User: The target is the flagellar protein FlgN from Natronospirillum: MNWHTEQLQELIDRLDALAVAARQMLAVLQEEHTALYHRDPPTPELLHEKARLAGIIETEQATFSAFRSTLNTDNLESSLAEQEAPAAHEHWVTTRSLLQQCDHLNEVNGRLLNRLHTRNRLFDRVLRQQVTEPTYSRSGQLGDGRQGSLGRA

The starting minibinder is: MRRRRRRRRLRRLIEAFLKNLLMANIIAGADFDSDDPEARARREEIRREARAEIAEAEREAARA

Co-folded model of the target and the binder:
């Protein structure tokens, strides 16, 4: 299969757009990781930027997928190697690597988020269930003696 | 004051969790895994479970 110069150039352009967004996302994910490692939620500004970049990646990936379907190949990576198009092949390898790095770091951050979210939900639930009557009896019902003082067990 | 900070902190963690799932969903749609339908199906299942968890968390927050 011989691709035209225009097809190769469009492939490179689509891959480059993805790579640019993926590099920016990787930097965002690294900053997110730093916050989460210190047990801090990411800032609203960081989350806004992450959403913006995610939208760009989604759009560029949809465009790439549609273009890829026009290339009449079942295996893009091996087709690139056979086309003797080293520039396109390098863009493919670079873009795939950047997306894989984003995937990995996002997964790491997801595990950190899950731990923090679970701890905070449980903590918040305890606070809600600890709806202690602020006006308890001044008779001195102290918590330490609950089992023995009431005898209701 | 501390109770207000804890609510803002929790909300930010929920937003970060939602963005984390959004990014995982987008990456699962990437064609570099198109040759492995089992990996794709597994990612779709993870996304579905995560969406259900998010919806449940949002309903819980709205009740509070």
């Amino acid at each position: 299969m011989n691709w035209h110069t225009e097809q190769l150039q469009e492939l490179i352009d689509r891959l480059d757009a993805l790579a640019v967004a993926a590099r920016q996302m990787l930097a965002v994910l690294q900053e997110e990781h730093t916050a989460l490692y210190h047990r801090d939620p990411p800032t609203p500004e960081l989350l806004h930027e992450k959403a913006r970049l995610a939208g760009i990646i989604e759009t560029e990936q949809a465009t790439f997928s549609a273009f890829r379907s026009t290339l009449n190949t079942d295996n893009l990576e091996s087709s690139l190697a056979e086309q003797e198009a080293p520039a396109a092949h390098e863009h493919w390898v670079t873009t795939r690597s950047l997306l894989q790095q984003c995937d990995h770091l996002n997964e790491v951050n997801g595990r950190l988020l899950n731990r923090l979210h679970t701890r905070n939900r449980l903590f918040d639930r305890v606070l809600r269930q600890q709806v202690t009557e602020p006006t308890y009896s001044r008779s001195g019902q102290l918590g330490d003696g609950r089992q023995g003082s009431l005898g209701r067990a | 004051m501390r109770r207000r900070r804890r609510r803002r902190r929790l909300r930010r963690l929920i937003e970060a969790f939602l963005k984390n799932l959004l990014m995982a969903n987008i990456i699962a749609g990437a064609d570099f895994d198109s040759d492995d339908p089992e990996a794709r199906a597994r990612r779709e299942e993870i996304r579905r479970e995560a969406r259900a968890e998010i919806a449940e968390a949002e309903r819980e927050a709205a009740r509070a």

Where do they meet?

Model: The binder's first helix lies along a mostly helical site, running from target Pro41 and Asn120 past Asn106 to Leu99. Its second helix adds salt bridges. All structures and binding effects here are computed, not measured.

User: Are tyrosine in place of Arg9 and valine in place of Ile26 likely to hurt the interaction?

Model: No, they should help. Tyr9 gives up arginine's hydrogen bond to the target's Arg39 backbone but keeps Pro41 and reaches Asn120. Val26 adds target Ile57 to Ala54 and Glu58. Either may improve the fit, and this variant becomes the parent.

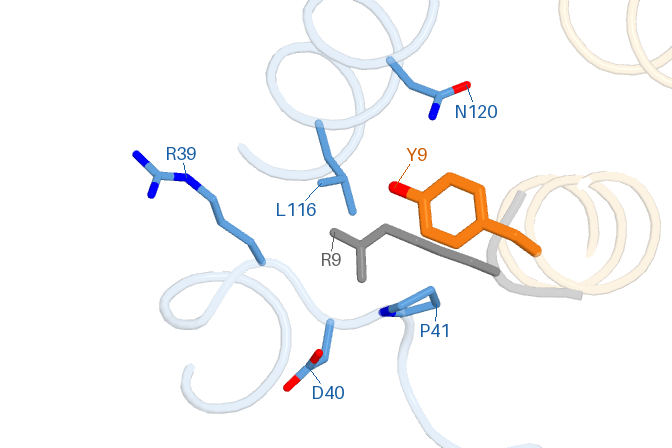
Tyrosine in place of Arg9 near target Arg39, Pro41 and Asn120, with the old side chain gray, the new orange and target residues blue. Only one of the repeated predictions is pictured each time, with dashes for its possible hydrogen bonds; only those that persist from model to model count as bonds in the text.

User: Do valine in place of Met23, leucine in place of Ile27 and alanine in place of Glu53 enhance binding?

Model: No, predicted binding is about the same, so the parent stays. Val23 and Leu27 keep their predecessors' contacts, adding target Lys50 and Cys102 respectively, apparently conservative exchanges. Position 53 only grazes the target either way.

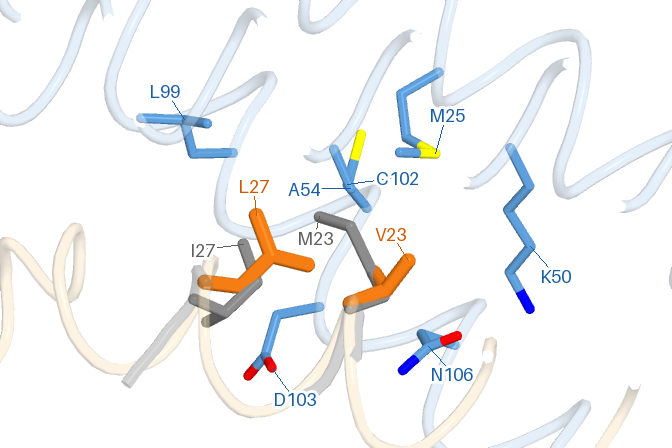
Valine in place of Met23 and leucine in place of Ile27, near target Met25, Lys50, Cys102 and Asp103.

User: Is the effect of threonine in place of Ala24, lysine in place of Arg42 and glutamine in place of Ala57 positive, negative or null?

Model: Roughly null, as modelled. Thr24 gains a hydrogen bond to target Asn106, Lys42 loses arginine's salt bridge to target Glu107, and Gln57 makes no lasting contact. The binder shifts, and gains and losses may cancel. None is kept.

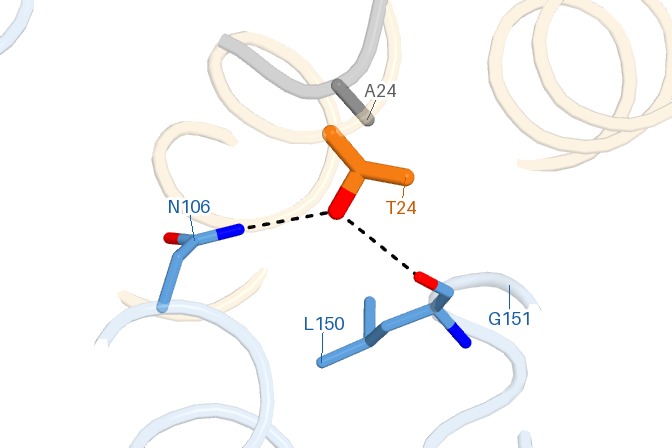
Threonine in place of Ala24, near target Asn106.

User: Are methionine in place of Phe17, valine in place of Met23 and leucine in place of Asp31 bad news?

Model: No, good news: predicted binding rises, giving a new parent. The binder shifts, Met17 retains target Leu113 and His117, and Val23 again adds Lys50. Where Asp31 had no stable partner, Leu31 meets target Leu99, Gln100 and Asp103, and its backbone hydrogen-bonds to Arg96. Trading charge for a nonpolar side chain there plausibly helps, though no variant isolates it.

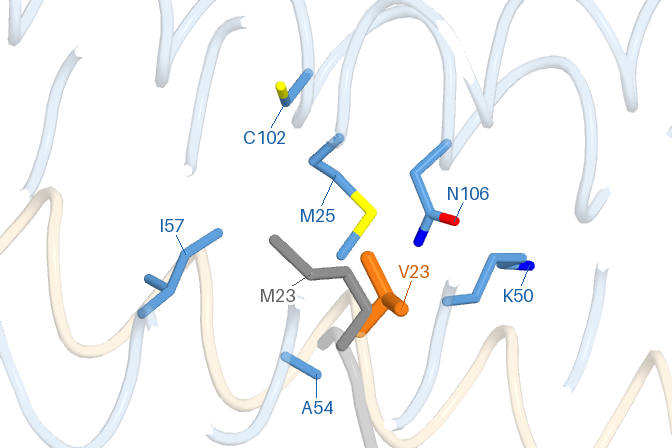
Valine in place of Met23, near target Met25, Lys50 and Asn106.

User: Would phenylalanine in place of Leu10 and valine in place of Leu31 hurt?

Model: Yes, they likely do. Phe10 adds target Asn120, but Val31 loses target Asp103 and the backbone bond to Arg96 as the binder moves. Valine may be too short here. The parent stays.

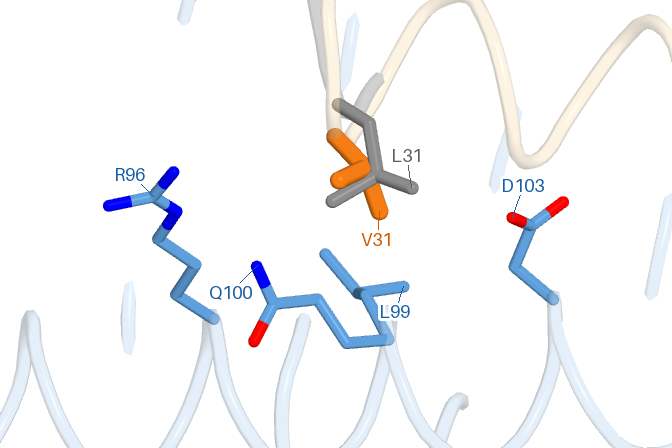
Valine in place of Leu31, near target Arg96, Leu99 and Asp103.

User: Do glycine in place of Ala16, alanine in place of Glu53 and asparagine in place of Glu60 enhance binding?

Model: Yes, in the predictions, and this becomes the parent. Gly16 only skims the target where alanine rested against Pro42, Leu47 and Leu113. Ala53 loses a hydrogen bond to target His117, and Asn60 loses a faint contact with Arg121. Binder Arg51 gains a salt bridge to target Glu58, but the contacts do not clearly explain the improvement.

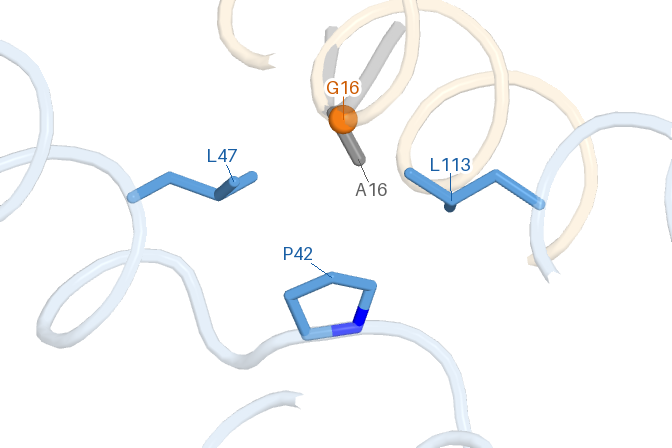
Glycine in place of Ala16, near target Pro42, Leu47 and Leu113.

User: Positive, negative or null for glutamine in place of Lys19, methionine in place of Val23 and leucine in place of Arg47?

Model: Negative, by prediction, so none is kept. Gln19 hydrogen-bonds to target Lys50 and the Leu47 backbone, and Met23 adds Ala54. But the binder shifts, and both its positions 47 and 51 lose their salt bridges to target Glu58, which may outweigh those gains.

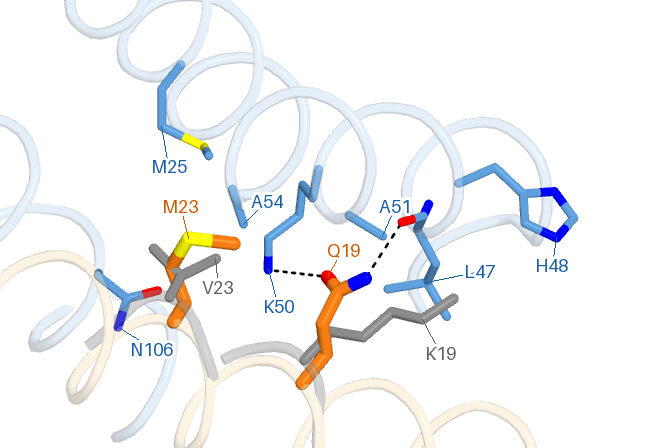
Methionine in place of Val23 and glutamine in place of Lys19, near target Leu47, Lys50 and Ala54.

User: Are glutamine in place of Leu13 and asparagine in place of Asp33 bad news?

Model: Yes, predicted binding suffers badly, and the parent stays. Leu13 lies against target Pro41, Leu116 and His117. Gln13 hydrogen-bonds to His117 and Asn120 but loses Pro41, and the binder shifts. Position 33 is peripheral either way, so I suspect the loss of nonpolar packing at 13.

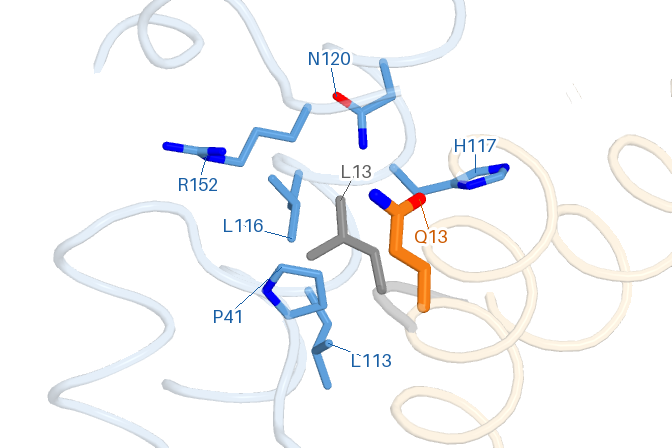
Glutamine in place of Leu13, near target Pro41, Leu116, His117 and Asn120.

User: Are alanine in place of Leu18, phenylalanine in place of Leu31 and alanine in place of Phe32 likely to hurt?

Model: Yes, they probably do, and are dropped. Ala18 loses target Leu142. Phe31 touches target Arg96 and Gln100 but loses Leu99, Asp103 and the backbone bond, so a ring may fit less well. Position 32 has no regular partner before or after.

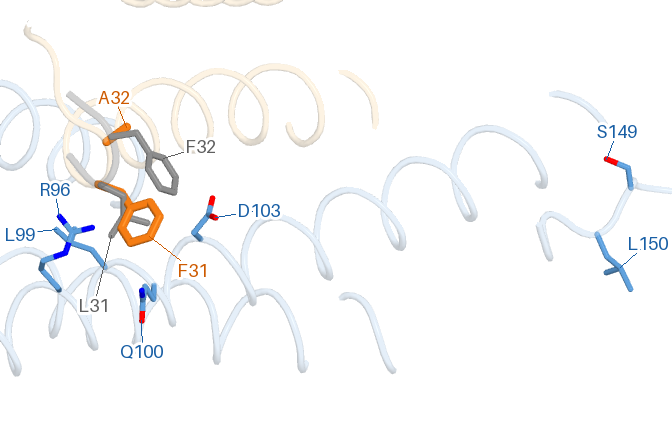
Phenylalanine in place of Leu31 and alanine in place of Phe32, near target Arg96, Leu99 and Gln100.

User: Do isoleucine in place of Leu13, leucine in place of Met17 and leucine in place of Lys19 enhance binding?

Model: No, they reduce predicted binding, so the parent stays. Leu17 keeps methionine's contacts and Leu19 adds target Lys50. Ile13 trades target Pro41 for Asn120, hinting that shape matters there as well as hydrophobicity.

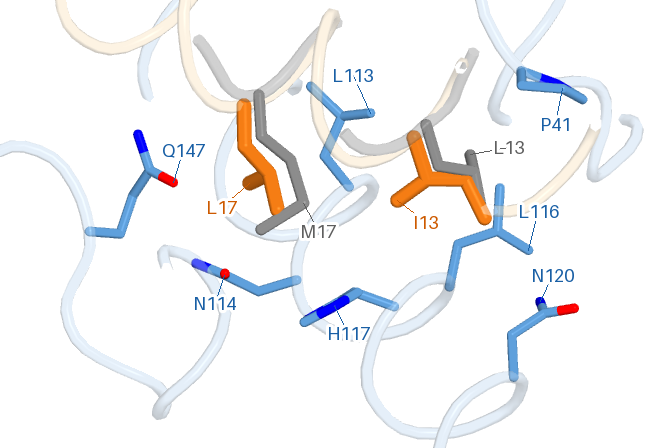
Isoleucine in place of Leu13 and leucine in place of Met17, near target Pro41, Leu113 and His117.

User: What is the effect of lysine in place of Asn20, tryptophan in place of Ile27 and threonine in place of Ile46?

Model: Strongly negative in the predictions, and none is kept. The binder cannot be placed reliably, so its new contacts are unknown. In the parent, Asn20 hydrogen-bonds with target Asn106, Ile27 sits against target Cys102 and Asp103, and Ile46 has no stable partner. Losing that amide pairing or crowding position 27 could be responsible.

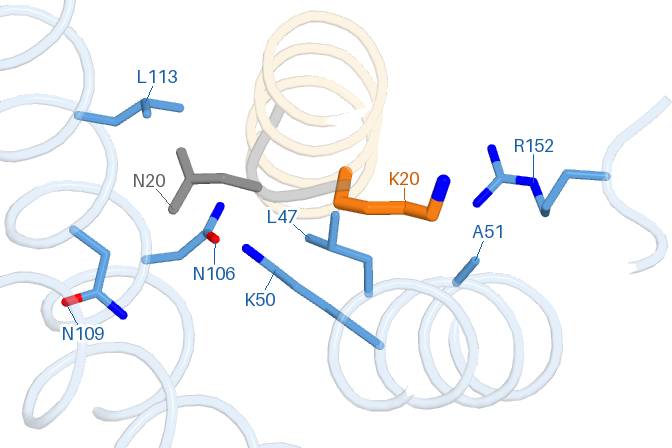
Lysine in place of Asn20, near target Asn106 and Leu113.

User: Are valine in place of Leu10, leucine in place of Met17 and tyrosine in place of Ala30 bad news?

Model: Yes, predicted binding falls sharply, and the parent stays. Positions 10 and 17 keep their partners. Tyr30 extends beyond target Gln61 and Leu99 to target Leu18, Phe64 and Thr95, while binder Val26 loses target Ala54. The ring may wedge the helix away.

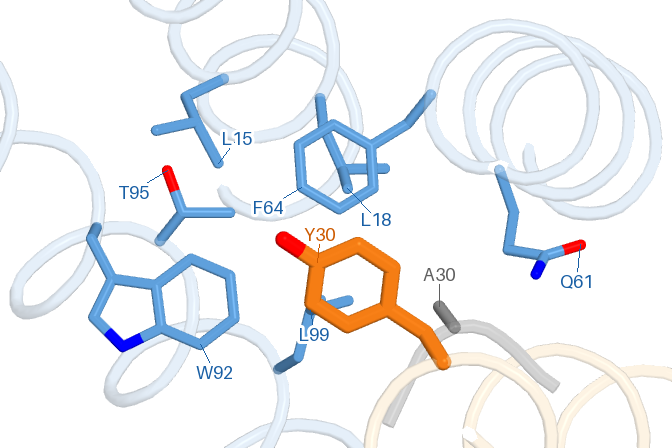
Tyrosine in place of Ala30, near target Gln61, Phe64 and Leu99.

User: Would alanine in place of Met17 and glutamine in place of Leu22 hurt?

Model: Yes, that is likely, so both are dropped. Ala17 loses target Asn114 and His117 and only brushes Leu113, while Gln22 loosens from target Ala54. Both salt bridges to target Glu58 disappear too. Reduced nonpolar coverage is a plausible cause.

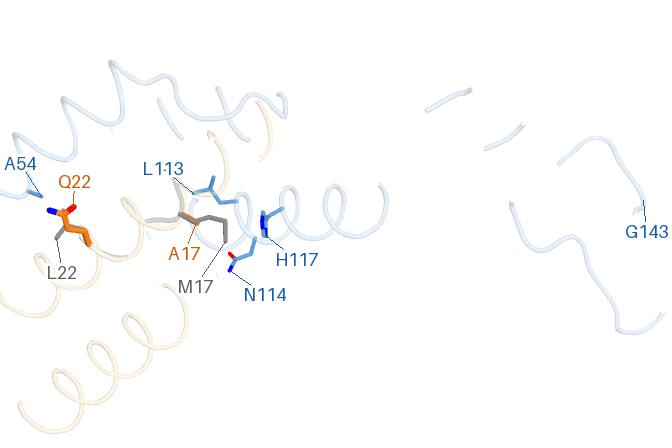
Alanine in place of Met17 and glutamine in place of Leu22, near target Ala54, Leu113 and His117.

User: Do glutamate in place of Leu13 and lysine in place of Leu31 enhance binding?

Model: No, modelled binding is reduced, and the parent stays. Glu13 hydrogen-bonds to target His117 and Asn120 but loses Pro41. Lys31 forms a salt bridge with target Asp103 but loses Gln100 and the bond to Arg96. These polar gains may not repay the cost of shielding charges from water.

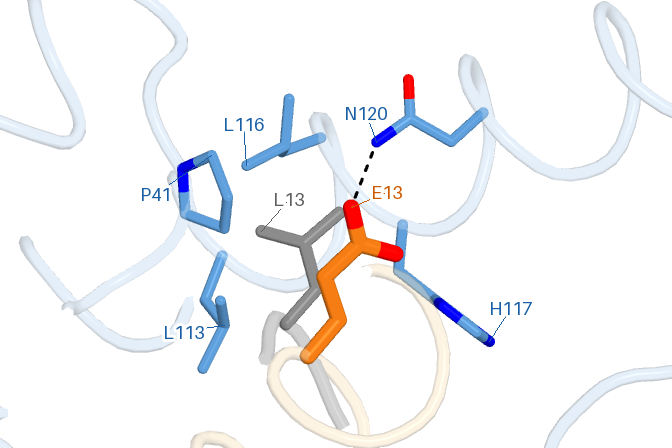
Glutamate in place of Leu13, near target Pro41, His117 and Asn120.

User: Positive, negative or null for threonine in place of Val23, tryptophan in place of Ala28 and glycine in place of Ala53?

Model: Negative, as computed, so none is kept. Thr23 keeps target Met25 and Asn106 and adds Lys50, Trp28 gains a hydrogen bond to target Asp103, and position 53 stays unengaged. The binder shifts. The contacts do not explain the decline, though glycine may destabilize the second helix.

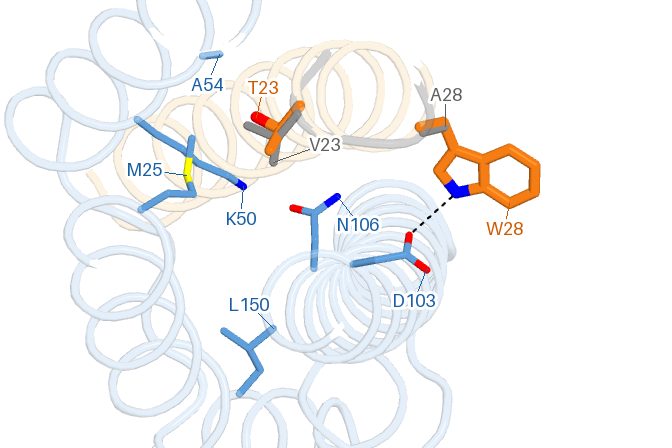
Threonine in place of Val23 and tryptophan in place of Ala28, near target Met25 and Asp103.

User: Are tyrosine in place of Ile46, threonine in place of Arg51 and tyrosine in place of Ala57 bad news?

Model: Yes, binding is expected to suffer, and the parent stays. Neither tyrosine finds a lasting partner. Thr51 loses the salt bridge to target Glu58, as does binder Arg47 in the shifted pose, which may account for the drop.

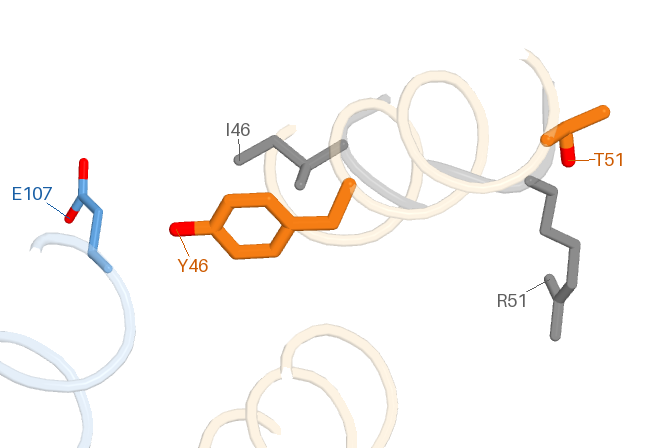
Tyrosine in place of Ile46 and threonine in place of Arg51, with target Glu107 and the old binder laid onto the new pose.

User: Are glutamate in place of Tyr9 and methionine in place of Leu22 likely to hurt?

Model: Yes, they likely do, and are dropped. In the current parent, Tyr9 hydrogen-bonds to the target's Arg39 backbone and touches Pro41 and Asn120. Glu9 keeps only Pro41, and cannot donate that bond when charged. Met22 loses target Ala54, and both Glu58 bridges go.

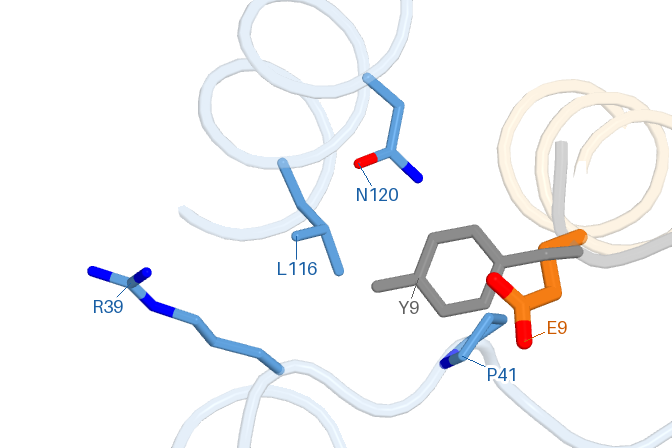
Glutamate in place of Tyr9, near target Arg39, Pro41 and Asn120.

User: Do phenylalanine in place of Leu21, isoleucine in place of Ala30 and serine in place of Phe32 enhance binding?

Model: No, predicted binding drops, so the parent stays. Phe21 loses target Leu142, and position 32 remains unengaged. Ile30 keeps target Gln61 and Leu99, but binder Val26 again loses target Ala54, suggesting little room at 30.

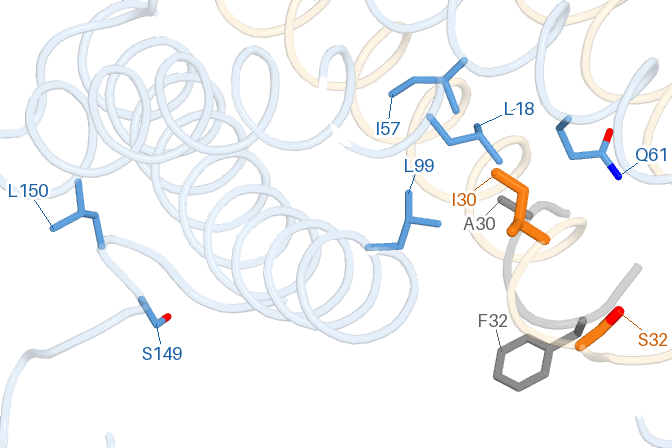
Isoleucine in place of Ala30 and serine in place of Phe32, near target Gln61 and Leu99.

User: What is the effect of leucine in place of Met17 and aspartate in place of Glu56?

Model: About null, by prediction, and the parent stays. Leu17 retains target Leu113, Asn114 and His117, and position 56 has no stable partner either way. The earlier losses involving Leu17 therefore probably stem from the accompanying replacements.

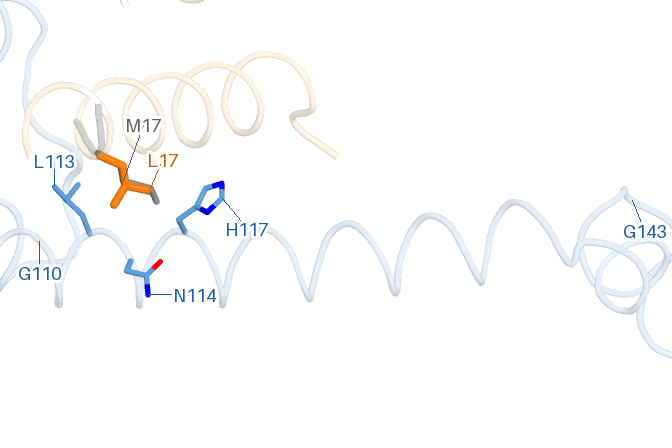
Leucine in place of Met17, near target Leu113, Asn114 and His117.

User: Which design is best overall, and what does this target want?

Model: The current parent ranks far above the start, with a confidently predicted interface. It carries Tyr9, Gly16, Met17, Val23, Val26, Leu31, Ala53 and Asn60: MRRRRRRRYLRRLIEGMLKNLLVANVIAGALFDSDDPEARARREEIRREARAAIAEAERNAARA

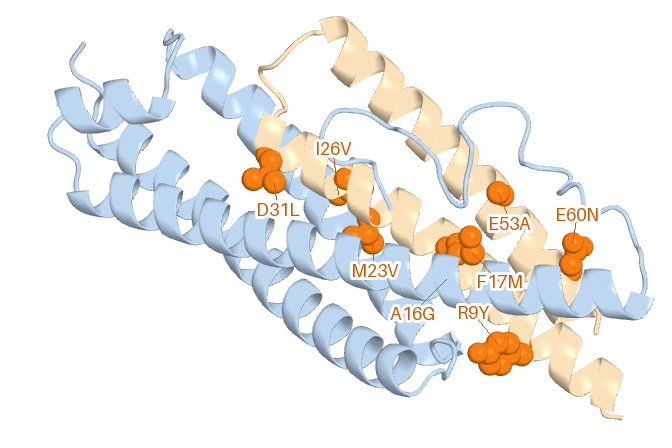
The final complex, with the target pale blue, the binder pale orange and side chains that differ from the start as orange spheres.

Because replacements come in groups, individual preferences are inferences. The predictions favor a largely nonpolar first-helix face: leucine at 13 against target Pro41 and Leu116, methionine or leucine at 17 against Leu113, compact valines at 23 and 26, small alanine at 30, and leucine at 31 against Leu99. They also favor keeping binder Tyr9 by the target's Arg39 backbone, binder Asn20 paired with target Asn106, and binder Arg47 and Arg51 beside target Glu58.

They disfavor polar side chains at 13, bulk at 30, trimming 17 to alanine, and combining lysine at 20 with tryptophan at 27. Extra hydrogen bonds do not appear to make up for lost nonpolar fit.